# Substitutions in an antibody Fv directed at ThiamineS protein

The target is the ThiamineS protein from Eubacteriales.

Target sequence: MQIKIKVTGLLTEYFPVGKGILPLHIEKPLTIKEILKLIPLSHELVMTVLVNGQRQDLSYIPPDEAEIVLISPLAGG

Starting Fv, with heavy and light chains each numbered sequentially: VH: EVQLVQSGAEVKKPGSSVKVSCKASGGSIRKYEYSWVRQAPGQGLEWMGAIFLILRSENYAQKFQGRVTITADESTSTAYMELSSLRSEDTAVYYCARARKLNSVFEYWGQGTLVTVSS VL: NFMLTQPHSVSESPGKTVTISCTRSSGNIGDYYLQWYQQRPGSAPTTVIYEGTKRPSGVPDRFSGSIDSSSNSASLTISGLKTEDEADYYCQSYESNYGTIIFGGGTKLTVL

Computed backbone of the complex, before any changes:
Amino acid sequence: MQIKIKVTGLLTEYFPVGKGILPLHIEKPLTIKEILKLIPLSHELVMTVLVNGQRQDLSYIPPDEAEIVLISPLAGG
Amino acid sequence: EVQLVQSGAEVKKPGSSVKVSCKASGGSIRKYEYSWVRQAPGQGLEWMGAIFLILRSENYAQKFQGRVTITADESTSTAYMELSSLRSEDTAVYYCARARKLNSVFEYWGQGTLVTVSS
Amino acid sequence: NFMLTQPHSVSESPGKTVTISCTRSSGNIGDYYLQWYQQRPGSAPTTVIYEGTKRPSGVPDRFSGSIDSSSNSASLTISGLKTEDEADYYCQSYESNYGTIIFGGGTKLTVL
Repeated sequence: MQIKIKVTGLLTEYFPVGKGILPLHIEKPLTIKEILKLIPLSHELVMTVLVNGQRQDLSYIPPDEAEIVLISPLAGG
Repeated sequence: EVQLVQSGAEVKKPGSSVKVSCKASGGSIRKYEYSWVRQAPGQGLEWMGAIFLILRSENYAQKFQGRVTITADESTSTAYMELSSLRSEDTAVYYCARARKLNSVFEYWGQGTLVTVSS
Repeated sequence: NFMLTQPHSVSESPGKTVTISCTRSSGNIGDYYLQWYQQRPGSAPTTVIYEGTKRPSGVPDRFSGSIDSSSNSASLTISGLKTEDEADYYCQSYESNYGTIIFGGGTKLTVL
């Protein structure tokens, strides 16, 4: 299944390409917590998760083709 | 411009550990990804792992998981790679390399550090 | 993990054009940035192409990169070949997790 992760704010400076969008292919449905372990980002830097525009917690399992927006309180520096 | 200056060559016995340093001249280390890449004599480049302090991220190639530790010291602008349980196959030149972002080019490379593992 | 496969060696005469291929075994090559590095004996690698097709400042325009999605391969092309281009060349890309980095096996370019 295909998902895309969108980083926001200061995180966009450290992730590749375009609008901070990271396409990710996963073999099976996974929780947000499990998905975050697949990318090189500490979950400690994720304040809020939106899935298709709706706030969700780390136990939520996104559907196929979901857009996952990561909102971080990341301080520079 | 930044320069990555690595510690000098080392000769090690099998079973020991080595810790190689990589000092970033003229810049902060926090906002960059620092990778370690090795090259055995006559062989290709092999990525070992990376640290990215601002993302609080450390990633290792599966081949080296459990033997390699990558750290950084912001106060001295120095990244480190420690490889334990050394064997003769670990004889290589070890490079540090810096990238601005995940999934981007290594713009700067250290000069390399020769580590020789022999009895 | 995926692999990046390069020819072991290529050779060509000065003034001619050479192309070095880099084929990705799984995943779409166009979905991940791909770099080309040049390495002369005893020296650290230097970048000649980044993000598939871009040249860093100071790299001659006779170096070019391309991506072919249909063959799932990248190419480094060096035109107007010079003896100073004799080196090892590595392609490099990423796993889908964005944290794992893979190099190709390297290609020895001989300028005869």

Binding has not been measured, and every structure and outcome described here is a computed prediction.

## Round 1: Heavy Leu102 to Arg

Heavy Leu102, in CDR-H3, lies against target Phe15 and Pro40 and shares a backbone hydrogen bond with target Tyr14. Carrying Arg here, the Fv is predicted to bind much as before, so the starting design remains the incumbent. Arg keeps these contacts and bonds to the target Pro40 backbone, which heavy Ser57 ceases to do. Its long aliphatic stem probably stands in for leucine.

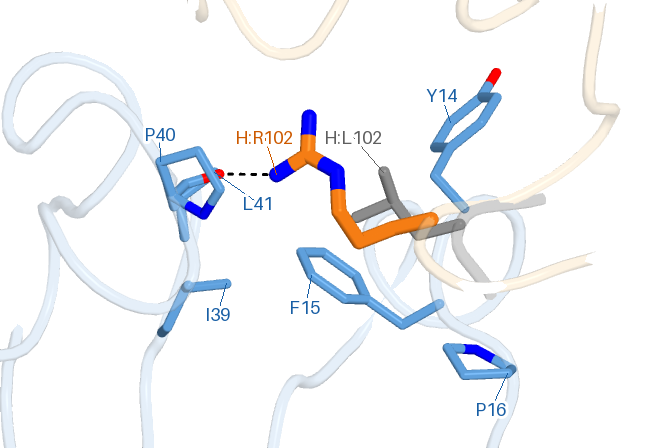
Heavy Leu102 (gray) to Arg (orange), with target residues including Tyr14, Phe15 and Pro40 in blue. The close-ups each come from a single predicted structure, whose polar contacts are dashed; the text counts only contacts that most of the models share.

## Round 2: Heavy Asn59 to Asp

Heavy Asn59, in CDR-H2, only grazes target Pro40. Predicted engagement by the Asp variant persists essentially unchanged, and the incumbent stays. Asp settles against Pro40 and light Tyr98 gains a backbone hydrogen bond with target Leu38, while heavy Asn103 leaves target Pro16. These shifts may offset one another.

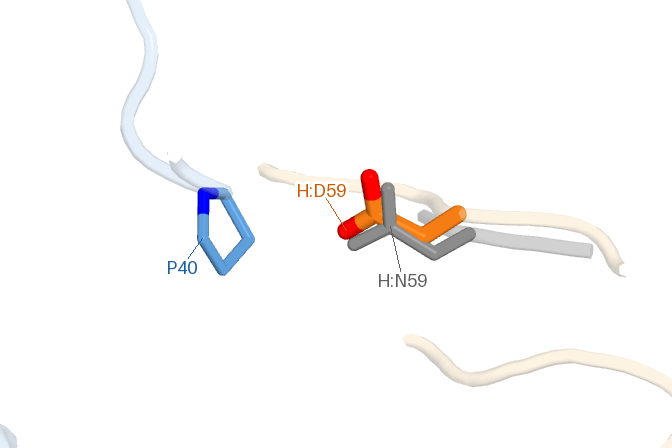
Heavy Asn59 to Asp, beside target Pro40.

## Round 3: Heavy Phe52 to Val and heavy Lys101 to Arg

Heavy Phe52 and Lys101 both rest on target Tyr14, and the lysine also meets target Glu13. Computed binding strength seems lower than for the incumbent, and the pair is dropped. The variant cannot be placed reliably on the target. Losing aromatic packing against Tyr14 is a plausible cause, but this round cannot separate the substitutions.

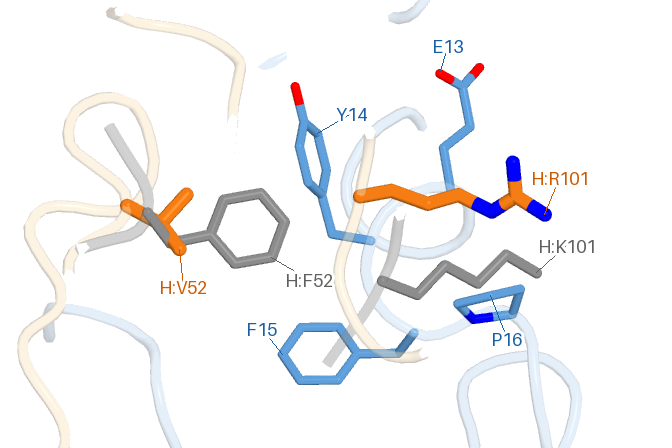
Heavy Phe52 to Val and Lys101 to Arg, near target Glu13 and Tyr14.

## Round 4: Heavy Leu55 to Trp

Heavy Leu55, in CDR-H2, nestles among target Tyr14, Phe15 and Leu41, its backbone hydrogen-bonded to that of target Ser42. Predicted binding with Trp worsens sharply, and Leu is kept. No dependable binding geometry emerges. The indole is probably too bulky for a hydrophobic site that leucine fits closely.

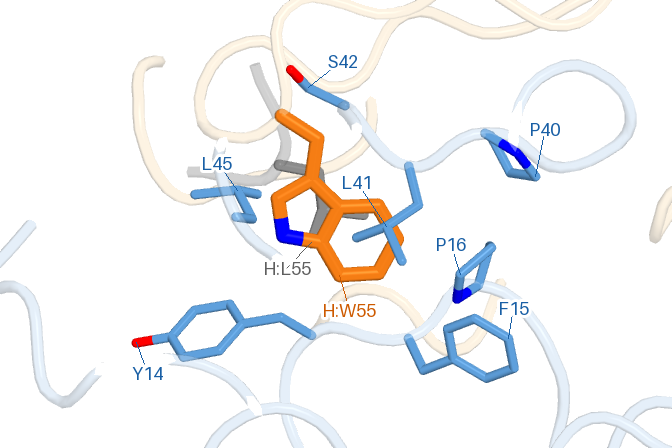
Heavy Leu55 to Trp, among target Tyr14, Phe15, Leu41 and Ser42.

## Round 5: Light Tyr33 to Leu

Light Tyr33, in CDR-L1, leans on target Pro16. The substitution keeps predicted affinity about the same and is not adopted. Leu still reaches Pro16, although heavy Asn103 no longer does, and heavy Lys101 picks up target Phe15. Nonpolar contact with this proline apparently needs no aromatic ring.

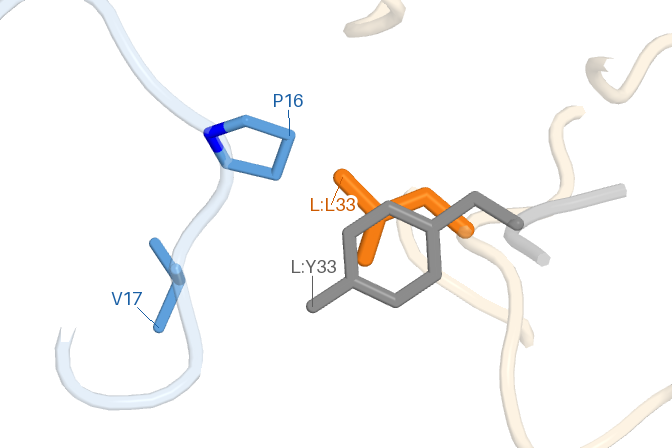
Light Tyr33 to Leu, beside target Pro16 and Val17.

## Round 6: Heavy Leu55 to Gln and heavy Leu102 to Lys

Both heavy-chain leucines contact target Tyr14 and Phe15. These substitutions, applied together, yield a far looser binder in the prediction and are discarded. The modelled complex is too uncertain to read. Since heavy position 102 tolerates the similarly charged Arg, suspicion falls on the polar Gln in a hydrophobic site, though neither change is isolated.

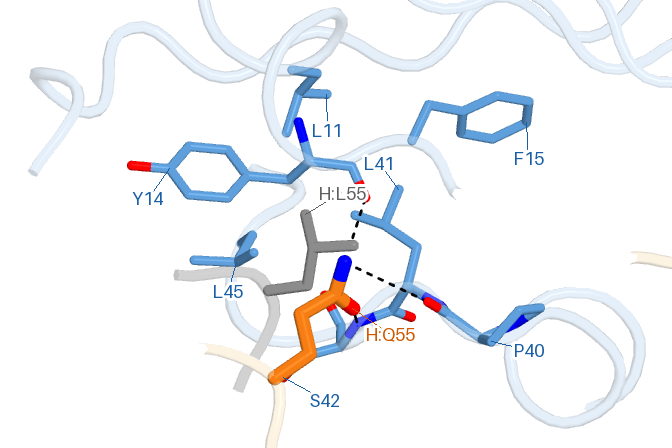
Heavy Leu55 to Gln, among target Leu11, Tyr14, Phe15 and Leu41.

## Round 7: Heavy Leu55 to Lys and heavy Asn59 to Phe

Heavy Leu55 occupies the site lined by target Tyr14, Phe15 and Leu41, whereas heavy Asn59 merely brushes target Pro40. With both replaced, the Fv is expected to bind far less readily, and the incumbent stands. No trustworthy contacts can be assigned. Burying a lysine charge would be costly, although the added phenyl ring may also contribute.

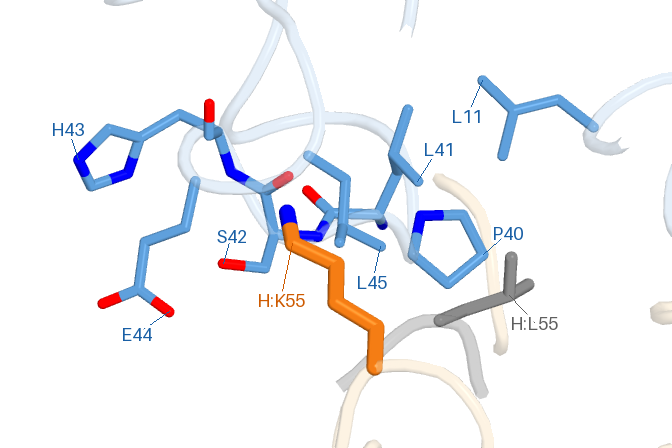
Heavy Leu55 to Lys, laid onto the earlier design's pose near target Leu41, Ser42 and Leu45.

## Round 8: Heavy Phe52 to Leu

Heavy Phe52, the CDR-H2 ring that meets target Tyr14, now changes alone. Modelled engagement by the Leu variant wanes, so Phe remains. As with the Val-containing pair, the Fv's placement is uncertain. Both results suggest that a smaller aliphatic group cannot replace an aromatic surface against this tyrosine.

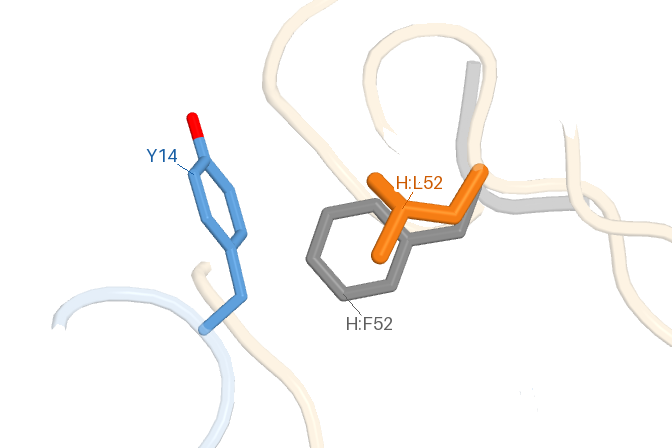
Heavy Phe52 to Leu, beside target Tyr14.

## Round 9: Heavy Lys31 to Arg

Heavy Lys31, in CDR-H1, touches the target's terminal Gly77. Predicted binding strength for the Arg variant seems level with the incumbent, which is retained. Arg gives up Gly77 for a hydrogen bond to target Tyr14, apparently an even trade.

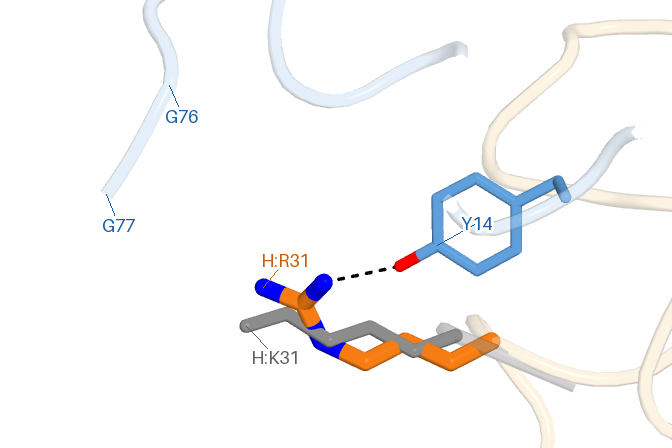
Heavy Lys31 to Arg, near target Tyr14, Gly76 and Gly77.

## Round 10: Heavy Asn103 to Gly

Heavy Asn103, in CDR-H3, sits against target Pro16. Predicted binding with Gly improves, and this variant becomes the incumbent. Gly makes no lasting target contact, but light Tyr32 now meets target Pro23 and hydrogen-bonds to its backbone, while light Ser96 reaches target Leu22. Removing the side chain, or freeing the loop's backbone, may let the light chain approach more closely.

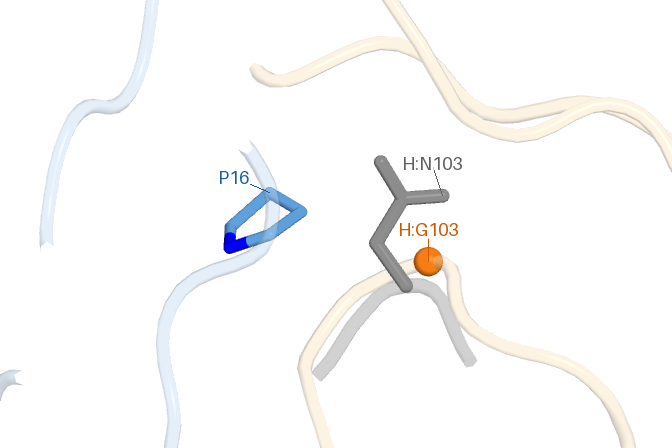
Heavy Asn103 to Gly, beside target Pro16.

## Round 11: Heavy Arg100 to Lys and heavy Phe106 to Leu

Within CDR-H3, heavy Arg100 skims target Glu13 and Tyr14, and heavy Phe106 has no persistent target contact. The pair raises predicted affinity and is carried forward. Lys and Leu engage the target no more than their predecessors, so the contacts do not explain the gain. An effect on loop shape is possible, but neither substitution can be credited alone.

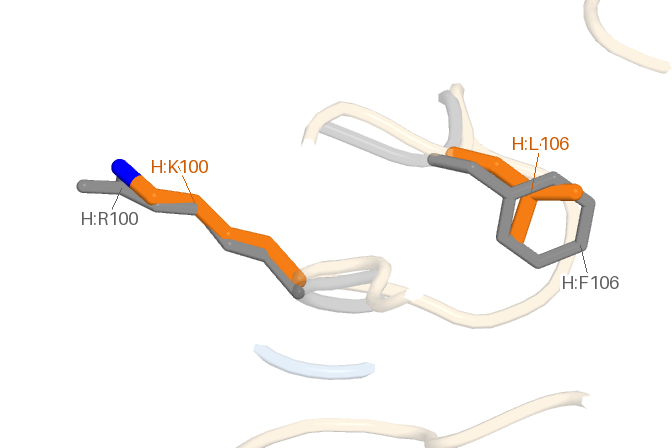
Heavy Arg100 to Lys and Phe106 to Leu, with no target residue close enough to draw.

## Round 12: Light Tyr32 to Trp

Light Tyr32 rests on target Pro23 and hydrogen-bonds to its backbone. Trp, introduced here, yields a looser predicted binder and is set aside. It covers target Leu22 as well as Pro23 but lacks the hydrogen bond. The extra packing seemingly fails to repay that loss.

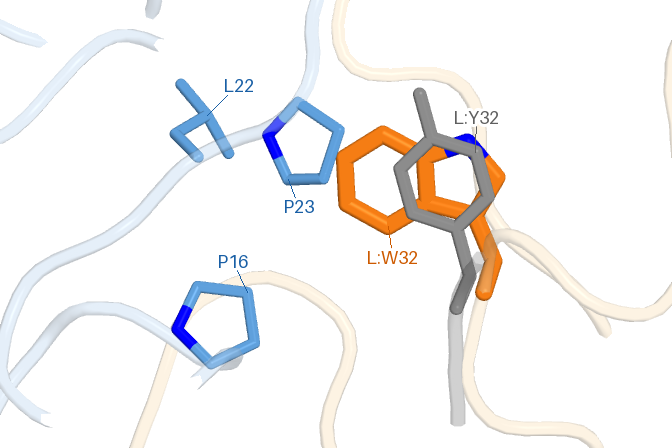
Light Tyr32 to Trp, near target Pro16, Leu22 and Pro23.

## Round 13: Heavy Leu102 to Ile

Heavy Leu102 still contacts target Phe15 and Pro40 and bonds to the target Tyr14 backbone. Given Ile instead, the Fv is predicted to bind less readily, and Leu stays. Ile has the same partners, so the contacts offer no explanation. Branching next to the backbone, absent from both Leu and the tolerated Arg, may strain the fit.

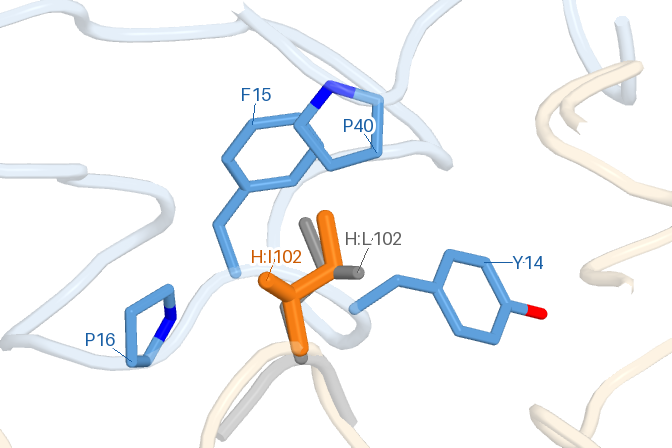
Heavy Leu102 to Ile, among target Tyr14, Phe15, Pro16 and Pro40.

## Round 14: Light Ser96 to Tyr

In the incumbent, light Ser96 of CDR-L3 touches target Leu22 and Leu24 and hydrogen-bonds to the target Pro23 backbone. Computed engagement by the Tyr variant weakens, and it is not kept. The ring lies on target Pro16, Leu22 and Pro23 without that bond, and light Tyr32 loses its own hold on Pro23. The new ring probably crowds its neighbour away.

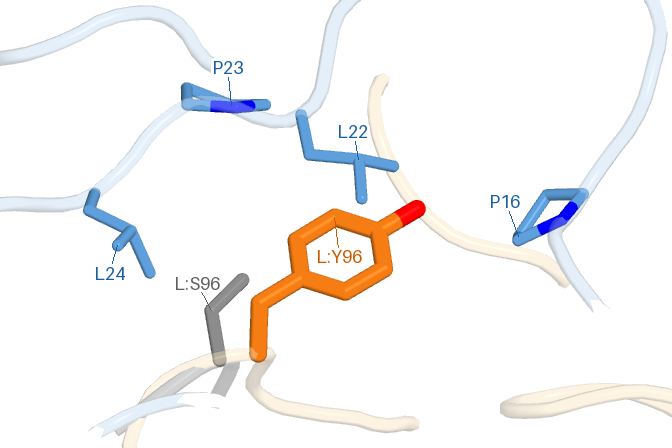
Light Ser96 to Tyr, near target Pro16, Leu22, Pro23 and Leu24.

## Round 15: Heavy Arg56 to Gly

Heavy Arg56, in CDR-H2, forms a salt bridge with target Glu44 and lies along target Ser42 and Leu45. Modelled binding strength for the Gly variant seems on a par with the incumbent, which remains. Only a faint contact with Ser42 survives. The salt bridge apparently adds little, perhaps because water solvates the separate charges about as well.

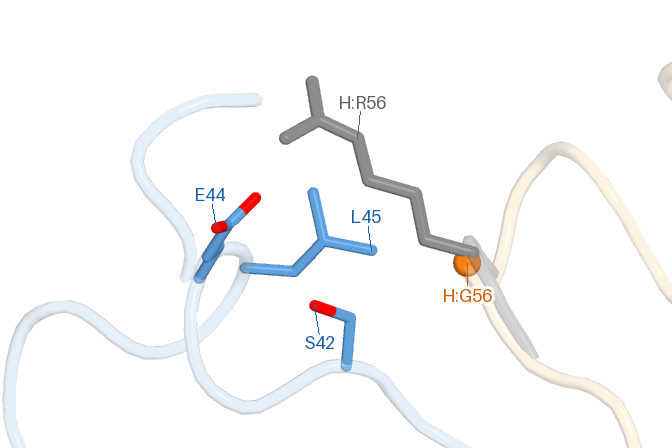
Heavy Arg56 to Gly, near target Ser42, Glu44 and Leu45.

## Round 16: Heavy Leu55 to His

Heavy Leu55 retains its place against target Tyr14, Phe15 and Leu41. Predicted binding with His deteriorates greatly, and the substitution is rejected. Again no reliable complex results. His is both polar and flat, and together with the Trp, Gln and Lys variants it suggests that this site needs leucine's shape and hydrophobicity.

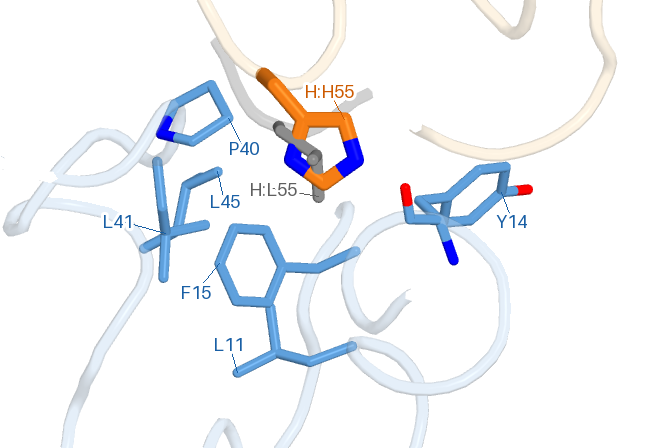
Heavy Leu55 to His, among target Leu11, Tyr14, Phe15 and Leu41.

## Round 17: Heavy Leu102 to Met and light Asp31 to Ile

Heavy Leu102 sits on target Phe15 and Pro40, while light Asp31 scarcely reaches target Val17 and Pro23. The pair lowers predicted affinity steeply and is dropped. Met keeps leucine's contacts and adds target Pro16, and Ile meets Pro23, but light Tyr32 loses its hydrogen bond there. That loss echoes rounds 12 and 14 and may contribute, though the responsible substitution cannot be identified.

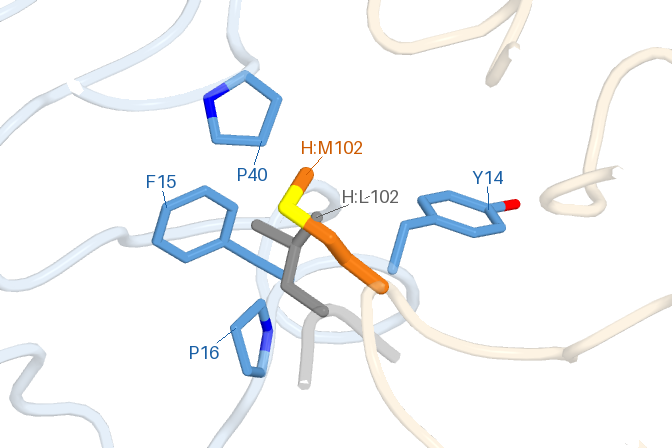
Heavy Leu102 to Met, among target Tyr14, Phe15, Pro16 and Pro40.

## Round 18: Light Ser96 to Leu

Light Ser96 lies beside target Leu22 and Leu24, hydrogen-bonded to the target Pro23 backbone. Leu, placed here, yields a tighter predicted binder, which becomes the incumbent. It forgoes the bond and reaches target Ile5, Leu24, Ile39 and Pro40. Light Tyr32 adds target Leu22, and target Lys19 gains packing from light Tyr33 and a hydrogen bond from the light Gly30 backbone. Leu probably fills a hydrophobic patch that Ser is too short to span and Tyr misses.

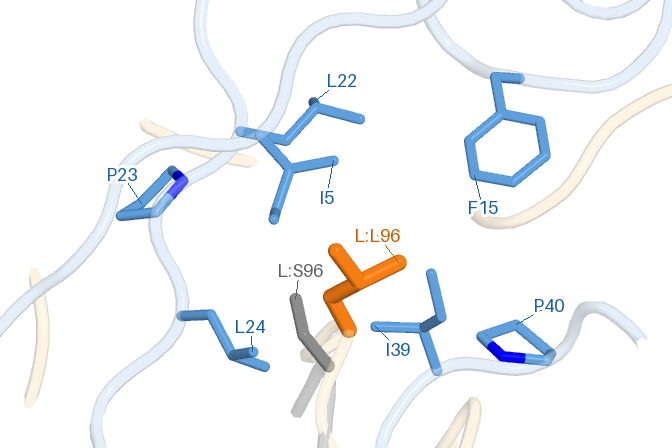
Light Ser96 to Leu, among target Ile5, Leu24, Ile39 and Pro40.

## The resulting design

The best design is that of round 18, which is predicted to bind far better than the starting Fv. It carries heavy Arg100 to Lys, heavy Asn103 to Gly, heavy Phe106 to Leu and light Ser96 to Leu.

Final sequence: VH: EVQLVQSGAEVKKPGSSVKVSCKASGGSIRKYEYSWVRQAPGQGLEWMGAIFLILRSENYAQKFQGRVTITADESTSTAYMELSSLRSEDTAVYYCARAKKLGSVLEYWGQGTLVTVSS VL: NFMLTQPHSVSESPGKTVTISCTRSSGNIGDYYLQWYQQRPGSAPTTVIYEGTKRPSGVPDRFSGSIDSSSNSASLTISGLKTEDEADYYCQSYELNYGTIIFGGGTKLTVL

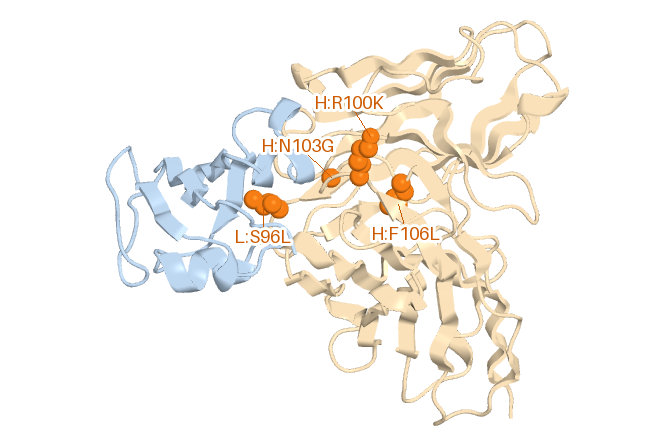
The final complex, with the target pale blue, the Fv pale orange and side chains that differ from the start as orange spheres.

## What the target asks of a binder

The predictions favor closely fitted nonpolar packing around target Tyr14, Phe15, Pro40 and Leu41. Heavy position 55 appears the most demanding, since every variant replacing its Leu with a bulky, polar or charged residue fares far worse. Heavy position 52 prefers Phe to a smaller aliphatic group. Heavy position 102 accepts Leu or Arg, but the β-branched Ile is disfavored. Nearby, Gly is preferred to Asn at heavy position 103, and heavy Lys100 and Leu106 help as a pair despite making almost no target contact.

On the light chain, the predictions favor Leu at position 96, reaching the patch around target Ile5, Leu24 and Ile39, and Tyr at position 32, bonded to the target Pro23 backbone. Larger rings at these positions, Tyr at 96 and Trp at 32, are best avoided, and every variant that loses the light Tyr32 hydrogen bond is predicted to bind less well, even when it gains packing.

Heavy positions 31, 56 and 59 and light position 33 tolerate the single substitutions tried, including removal of the salt bridge to target Glu44. In these models, the fit of hydrophobic side chains appears to matter more than that charge pairing.